The target is a DUF538 domain-containing protein from Pentapetalae.

Target sequence: MSAVTEEIKASATEVYHGNEMCQIKSKFILREMGLPNGLLPLKDMEECGYVKETGFVWLKQKKRTDHTFQKIGKLTSYANEVTAVIEKGKIKKLTGVKTKELLFWIKLSDIYVDDPPTGKITFKTPTGLYRTFPTSAFEIEGCEEPSGQVKEV

Starting binder sequence: EEFDGDDDALRFLRALAKEAKYDPDVEVDEGDYDELEKILKKALSDESYKKALKLIKEIIKLKKKR

This is the structural model for those sequences.
Amino acid sequence: MSAVTEEIKASATEVYHGNEMCQIKSKFILREMGLPNGLLPLKDMEECGYVKETGFVWLKQKKRTDHTFQKIGKLTSYANEVTAVIEKGKIKKLTGVKTKELLFWIKLSDIYVDDPPTGKITFKTPTGLYRTFPTSAFEIEGCEEPSGQVKEV
Amino acid sequence: EEFDGDDDALRFLRALAKEAKYDPDVEVDEGDYDELEKILKKALSDESYKKALKLIKEIIKLKKKR
């Protein structure tokens, strides 16, 4: 049922519990890999982890959530468990993430930016359907600390 | 959706139909059908609109059999 086995947890370089640490650490590792920090906007996270040797990451939230990336008007769904293999500029083998194209929820499998950066980020499905957007649509500006900044436009 | 003309819209819909045919994880939110129909009718010529609806209905039918 869960893709995160006890063997995977035992091999993890980092494991964090509670929403505050999971929010901080997931955004940090995205930035460390050259990806926008708002790419995986899970809520009420219970656990997340990272296996440095393989790049495997997982994020667990209490229940599935939807998120709209307002700059591009795209509705995305995040399951209670999201897993992937992360590497420089790329997320692959992504599970638990779907985006809505028209009336269809399409599973995403890959997300990547160019090297060198072009300001564009690409989302791919398992069969190769893809969409490309400005990277800025997925960044959370000025959110480096757990200050609880709630100022909204 | 932002399409660059009728041909771009139909090309995207054909690619989406291909995705739905081969990926069992594609889900359909039929609750949005009426709104989508209005959007497509406003955005496309009558000929392309009819083609687009036909493709969408084929995807919906395919997913109901799974």

All structures here are computer models, and all binding outcomes are predictions drawn from them, not measurements.

Problem: Does the V28A variant outperform its parent, the starting design, at binding?

Solution: No, it is predicted to underperform, and the swap is dropped. Val28, in the binder's strand, rests against the target's Leu103 and Phe104. With alanine, no reliable complex emerges. A lone methyl group probably covers these hydrophobic side chains too poorly.

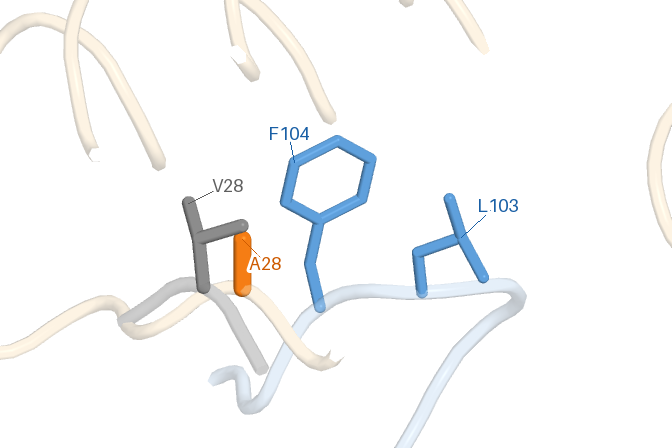
V28A beside the target's Leu103 and Phe104, with the old side chain gray, the new one orange and target residues blue. The close-ups each come from a single predicted structure, whose polar contacts are dashed; the discussion ignores those that don't recur across predictions.

Problem: Would E1R be a step backward for this binder?

Solution: No, the prediction is more like standing still, so the parent stays. At the binder's tip, Glu1 forms salt bridges with the target's Lys74 and Arg131 but lies near its like-charged Glu101. Arginine finds no lasting partner, and binder Leu16 loses touch with Glu101. Those terminal salt bridges appear dispensable.

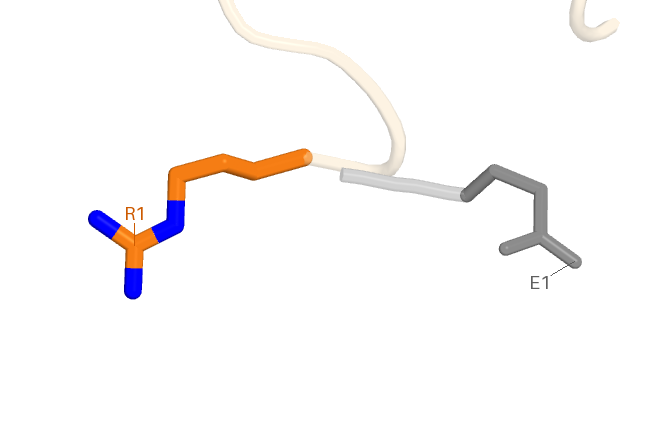
E1R, with the old binder overlaid on the new pose and no target residue near enough to draw.

Problem: If E19M, V26W and D29I were the only differences from the parent, would binding remain the same?

Solution: No, predicted binding would fall sharply, so all are discarded. In the parent, first-helix Glu19 hydrogen-bonds to the target's Thr125 and Thr127, loop residue Val26 meets its Ile106, and strand residue Asp29 forms a salt bridge with its Lys100. The variant has no dependable pose. Lost polar partners or tryptophan's bulk could be responsible, but the effects cannot be separated.

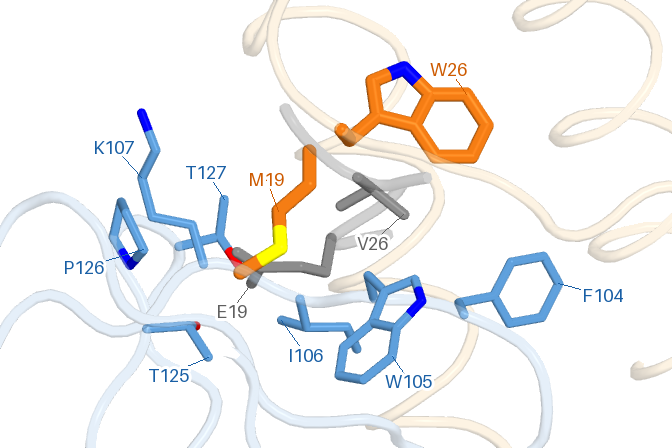
E19M and V26W, with target residues including Ile106, Thr125 and Thr127.

Problem: Does the A15G variant outperform the parent?

Solution: Yes, by a wide predicted margin, and it becomes the parent. Position 15, in the first helix, only grazes the target's Leu129 with either residue. Elsewhere, binder Leu16 gains contact with target Leu102, and binder Tyr22 with target Thr127. Glycine usually destabilizes helices, but removing the methyl may let this one settle more snugly against the target.

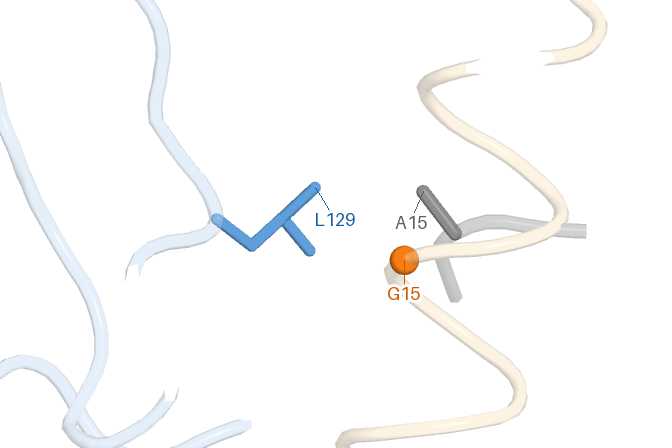
A15G beside the target's Leu129.

Problem: Would E19N be a step backward?

Solution: Yes, modelled binding worsens greatly, and Glu19 stays. Glutamate lies against the target's Ile106, Thr125 and Thr127, hydrogen-bonding to the threonines. Asparagine merely touches Thr127. Binder Phe12 picks up Ile106, but the contacts gained with A15G disappear, as does binder Glu2's salt bridge to target Arg131. The shorter, neutral side chain probably cannot span this site.

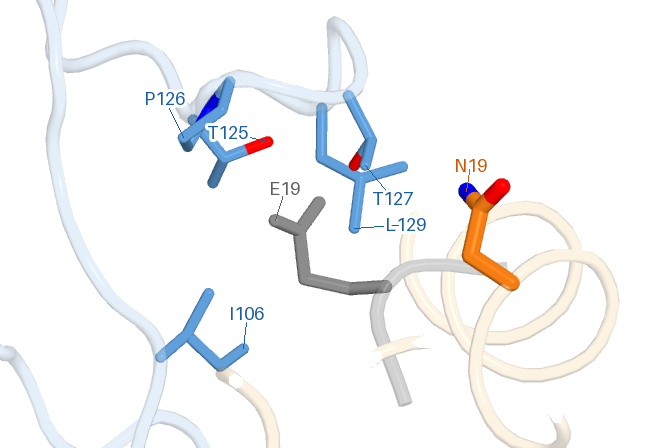
E19N among target residues including Ile106, Thr125 and Thr127.

Problem: If L36V were the only difference from the parent, would binding remain the same?

Solution: No, it is predicted to increase, and the swap is carried forward. Both side chains reach from the second helix to the target's Leu102 and Leu103, while binder Leu16 now loses Leu102. Smaller yet still hydrophobic, valine may fit more comfortably, though the contacts do not explain the gain.

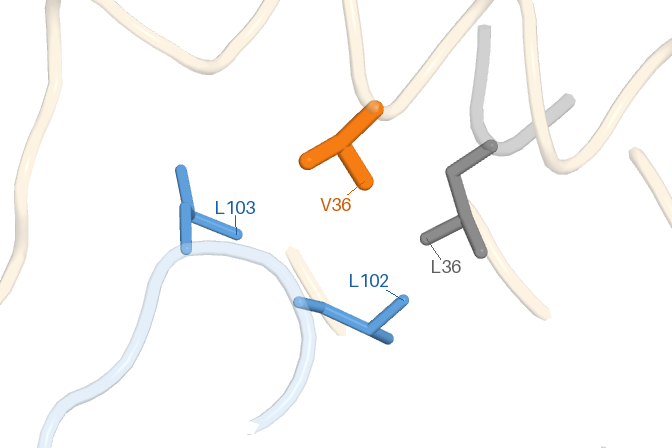
L36V beside the target's Leu102 and Leu103.

Problem: Does a variant with L16R, Y33K and V36I outperform the parent?

Solution: No, it is predicted to underperform badly, and the parent stands. First-helix Leu16 nestles among the target's Glu101, Phe104, Ile106 and Leu129. From the second helix, Tyr33 and Val36 cover its Leu103. After the swaps, no trustworthy pose is found. Placing positive charges against largely hydrophobic surfaces is a plausible cause, although no swap is tested alone.

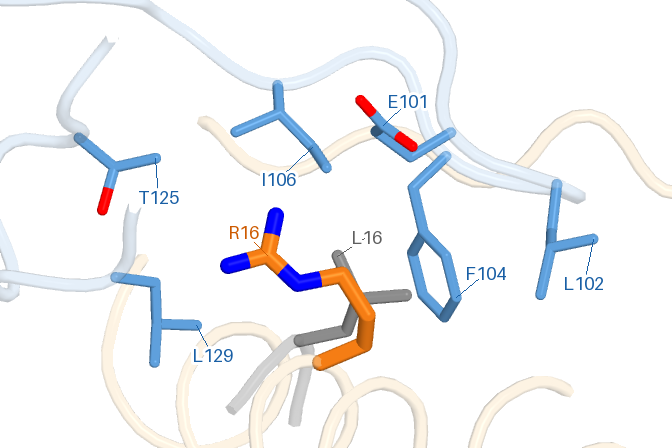
L16R among target residues including Glu101, Phe104, Ile106 and Leu129.

Problem: Would A17K, E35D and I59T together be a step backward?

Solution: No, they are a predicted step forward, giving a new parent. Positions 17 and 35, in the first and second helices, have no stable target contact before or after. In the third helix, Thr59 leans on the target's Phe104 as isoleucine does, with a smaller, more polar branched side chain. Binder Val26 gains Phe104, while binder Leu13 loses target Leu102. The credit belongs to the combination.

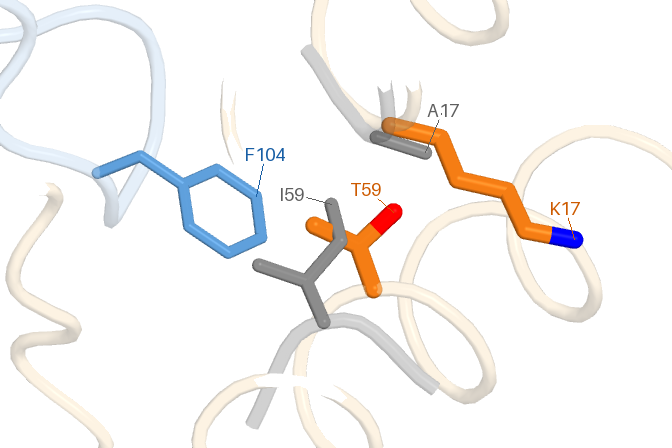
I59T and A17K, shown with the target's Phe104.

Problem: If I39R were the only difference from the parent, would binding remain the same?

Solution: Yes, it is expected to remain about the same, so Ile39 stays. This second-helix isoleucine has no regular target partner. Arginine just brushes the target's Leu102, which binder Leu13 also regains. Such peripheral contact seems to add little.

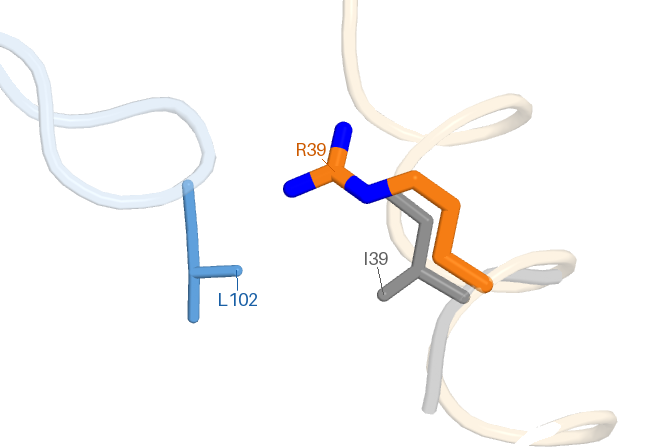
I39R beside the target's Leu102.

Problem: Does the F12Q variant outperform the parent?

Solution: No, its predicted binding is far weaker, and Phe12 is retained. From the first helix, the ring lies against the target's Glu101, Leu129 and Arg131. Glutamine keeps only Arg131, adding a hydrogen bond to it. Binder Tyr22 also loses target Thr127, though binder Leu13 regains Leu102. The hydrogen bond apparently cannot replace the ring's broad nonpolar surface.

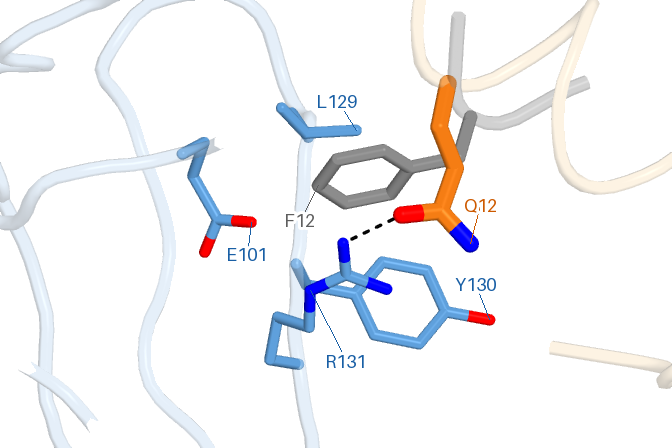
F12Q with the target's Glu101, Leu129, Tyr130 and Arg131.

Problem: Would A9F be a step backward?

Solution: No, computed binding roughly stands still, and the parent is unchanged. Ala9, in the first helix, stays clear of the target. Phenylalanine reaches the target's Leu102, as now does binder Ile56. However, binder Glu2 loses a backbone hydrogen bond to target Arg131, and binder Val26 loses Phe104. Gains and losses may cancel.

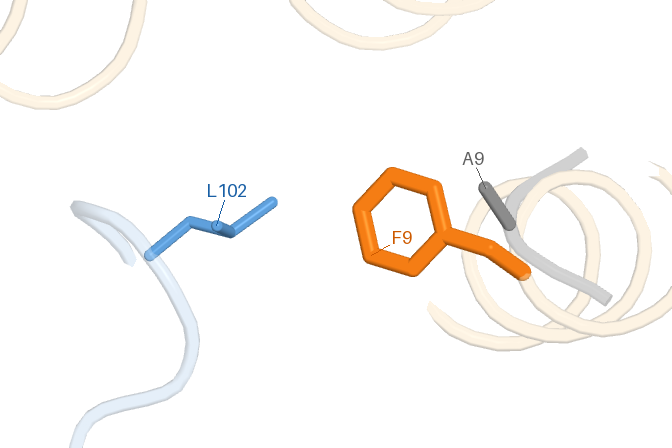
A9F beside the target's Leu102.

Problem: If E19S were the only difference from the parent, would binding remain the same?

Solution: No, predicted binding would drop steeply, so glutamate stays again. Serine still hydrogen-bonds to the target's Thr127 but misses Thr125 and Ile106. Binder Leu16, Tyr22 and Asp23 also lose target Glu101, Thr127 and Lys107, respectively. As with asparagine, polarity alone looks insufficient without glutamate's reach and perhaps its charge.

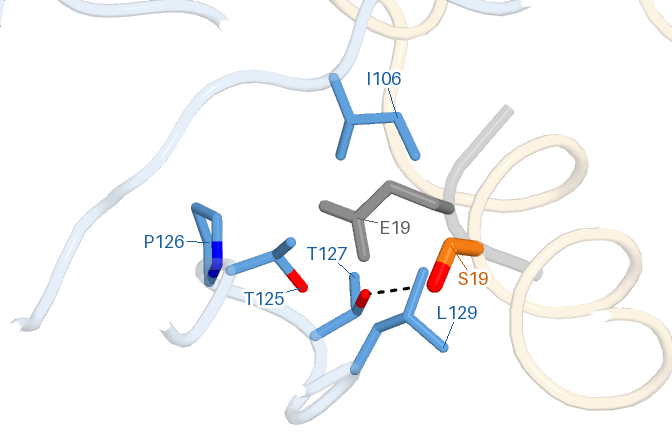
E19S among target residues including Ile106, Thr125 and Thr127.

Problem: Does the K38R variant outperform the parent?

Solution: No, they are predicted to perform alike, and Lys38 remains. Neither side chain at this second-helix position engages the target steadily, and the positive charge is preserved.

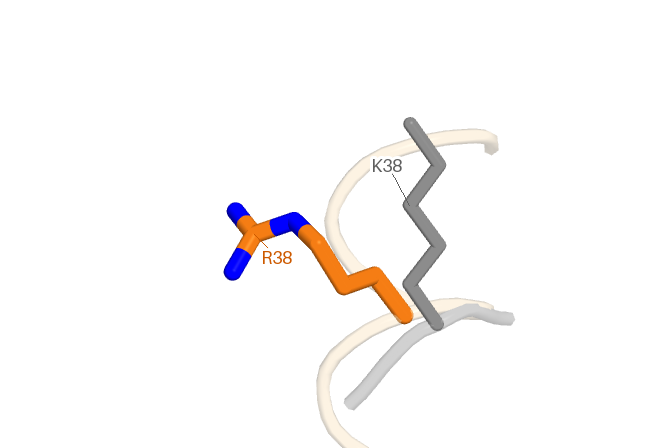
K38R, with no target residue close enough to show.

Problem: Would K50E be a step backward?

Solution: No, predicted binding holds about level, and the parent stays. This third-helix position has no lasting target contact either way, which probably explains why even reversing the charge matters little.

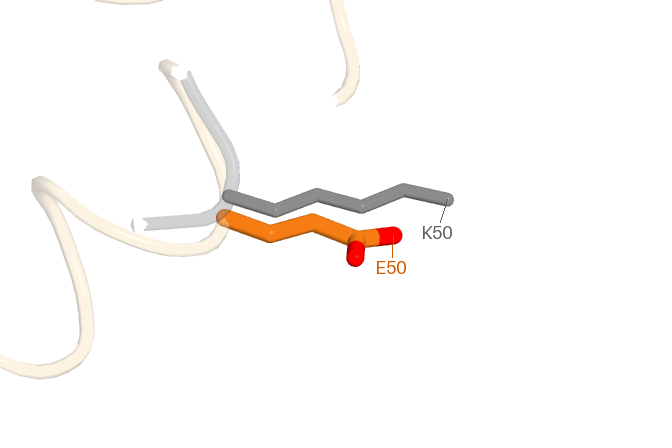
K50E, with no target residue within drawing range.

Problem: If R66N were the only difference from the parent, would binding remain the same?

Solution: Yes, it is expected to be much the same, and the swap is set aside. At the binder's tail, neither arginine nor asparagine holds on to the target, so the lost charge seems unimportant.

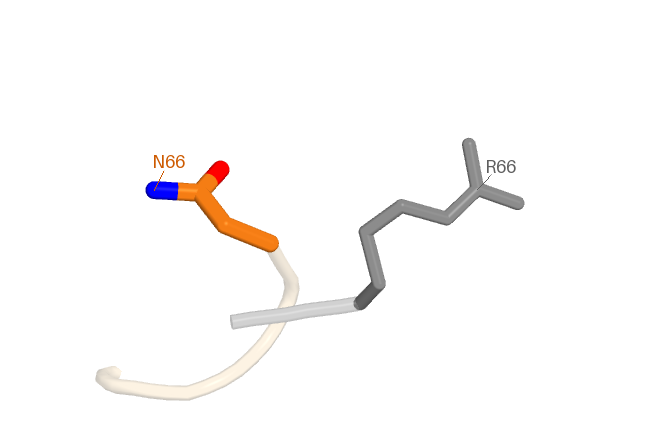
R66N, with no target residue near enough to appear.

Problem: Does a variant with Y22E, K61E and K65S outperform the parent?

Solution: No, they perform alike in the models, and the parent is kept. First-helix Tyr22 touches the target's Pro126 and Thr127, whereas glutamate retains only Thr127. Positions 61, in the third helix, and 65, in the tail, have no steady target partner before or after. The ring's contact with Pro126 appears expendable in this combination.

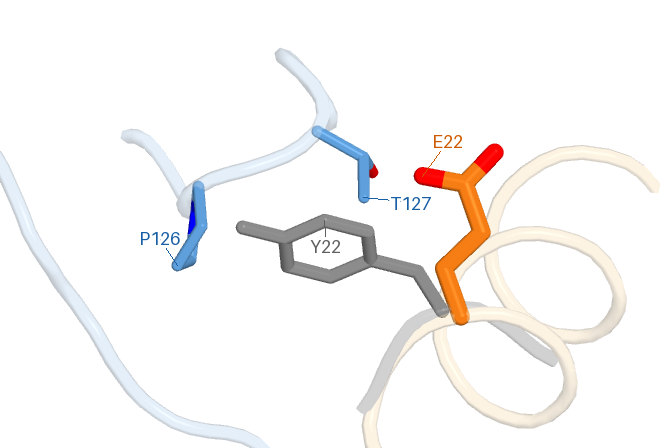
Y22E beside the target's Pro126 and Thr127.

The best design carries A15G, A17K, E35D, L36V and I59T. Its interface is modelled with confidence, and it is predicted to bind far better than the start.

Final binder sequence: EEFDGDDDALRFLRGLKKEAKYDPDVEVDEGDYDDVEKILKKALSDESYKKALKLIKETIKLKKKR

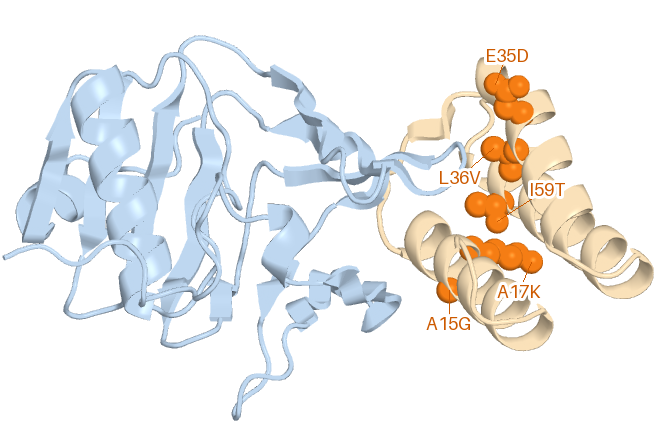
The whole final complex, with the target pale blue, the binder pale orange and side chains that differ from the start as orange spheres.

The predictions favor hydrophobic cover for the target's Leu102, Leu103, Phe104, Ile106 and Leu129. On the binder, that means a ring at Phe12 and aliphatic side chains at Leu16, Val28 and Val36, although Leu16 is never varied alone. They also favor a long, acidic Glu19 reaching the target's Thr125 and Thr127, and smaller residues at binder positions 15 and 36.

The final model pairs the backbone of binder Glu27 and Asp29 with target Trp105 and Leu103, while binder acids meet the target's Lys98, Lys100 and Lys107. The separate worth of these contacts is untested.

The models argue against shortening binder Glu19 or Val28, making Phe12 polar and, less certainly, putting charge against the hydrophobic patch. Extra contact with target Leu102 from binder positions 9 or 39, or charge changes at the binder's ends, brings little predicted benefit.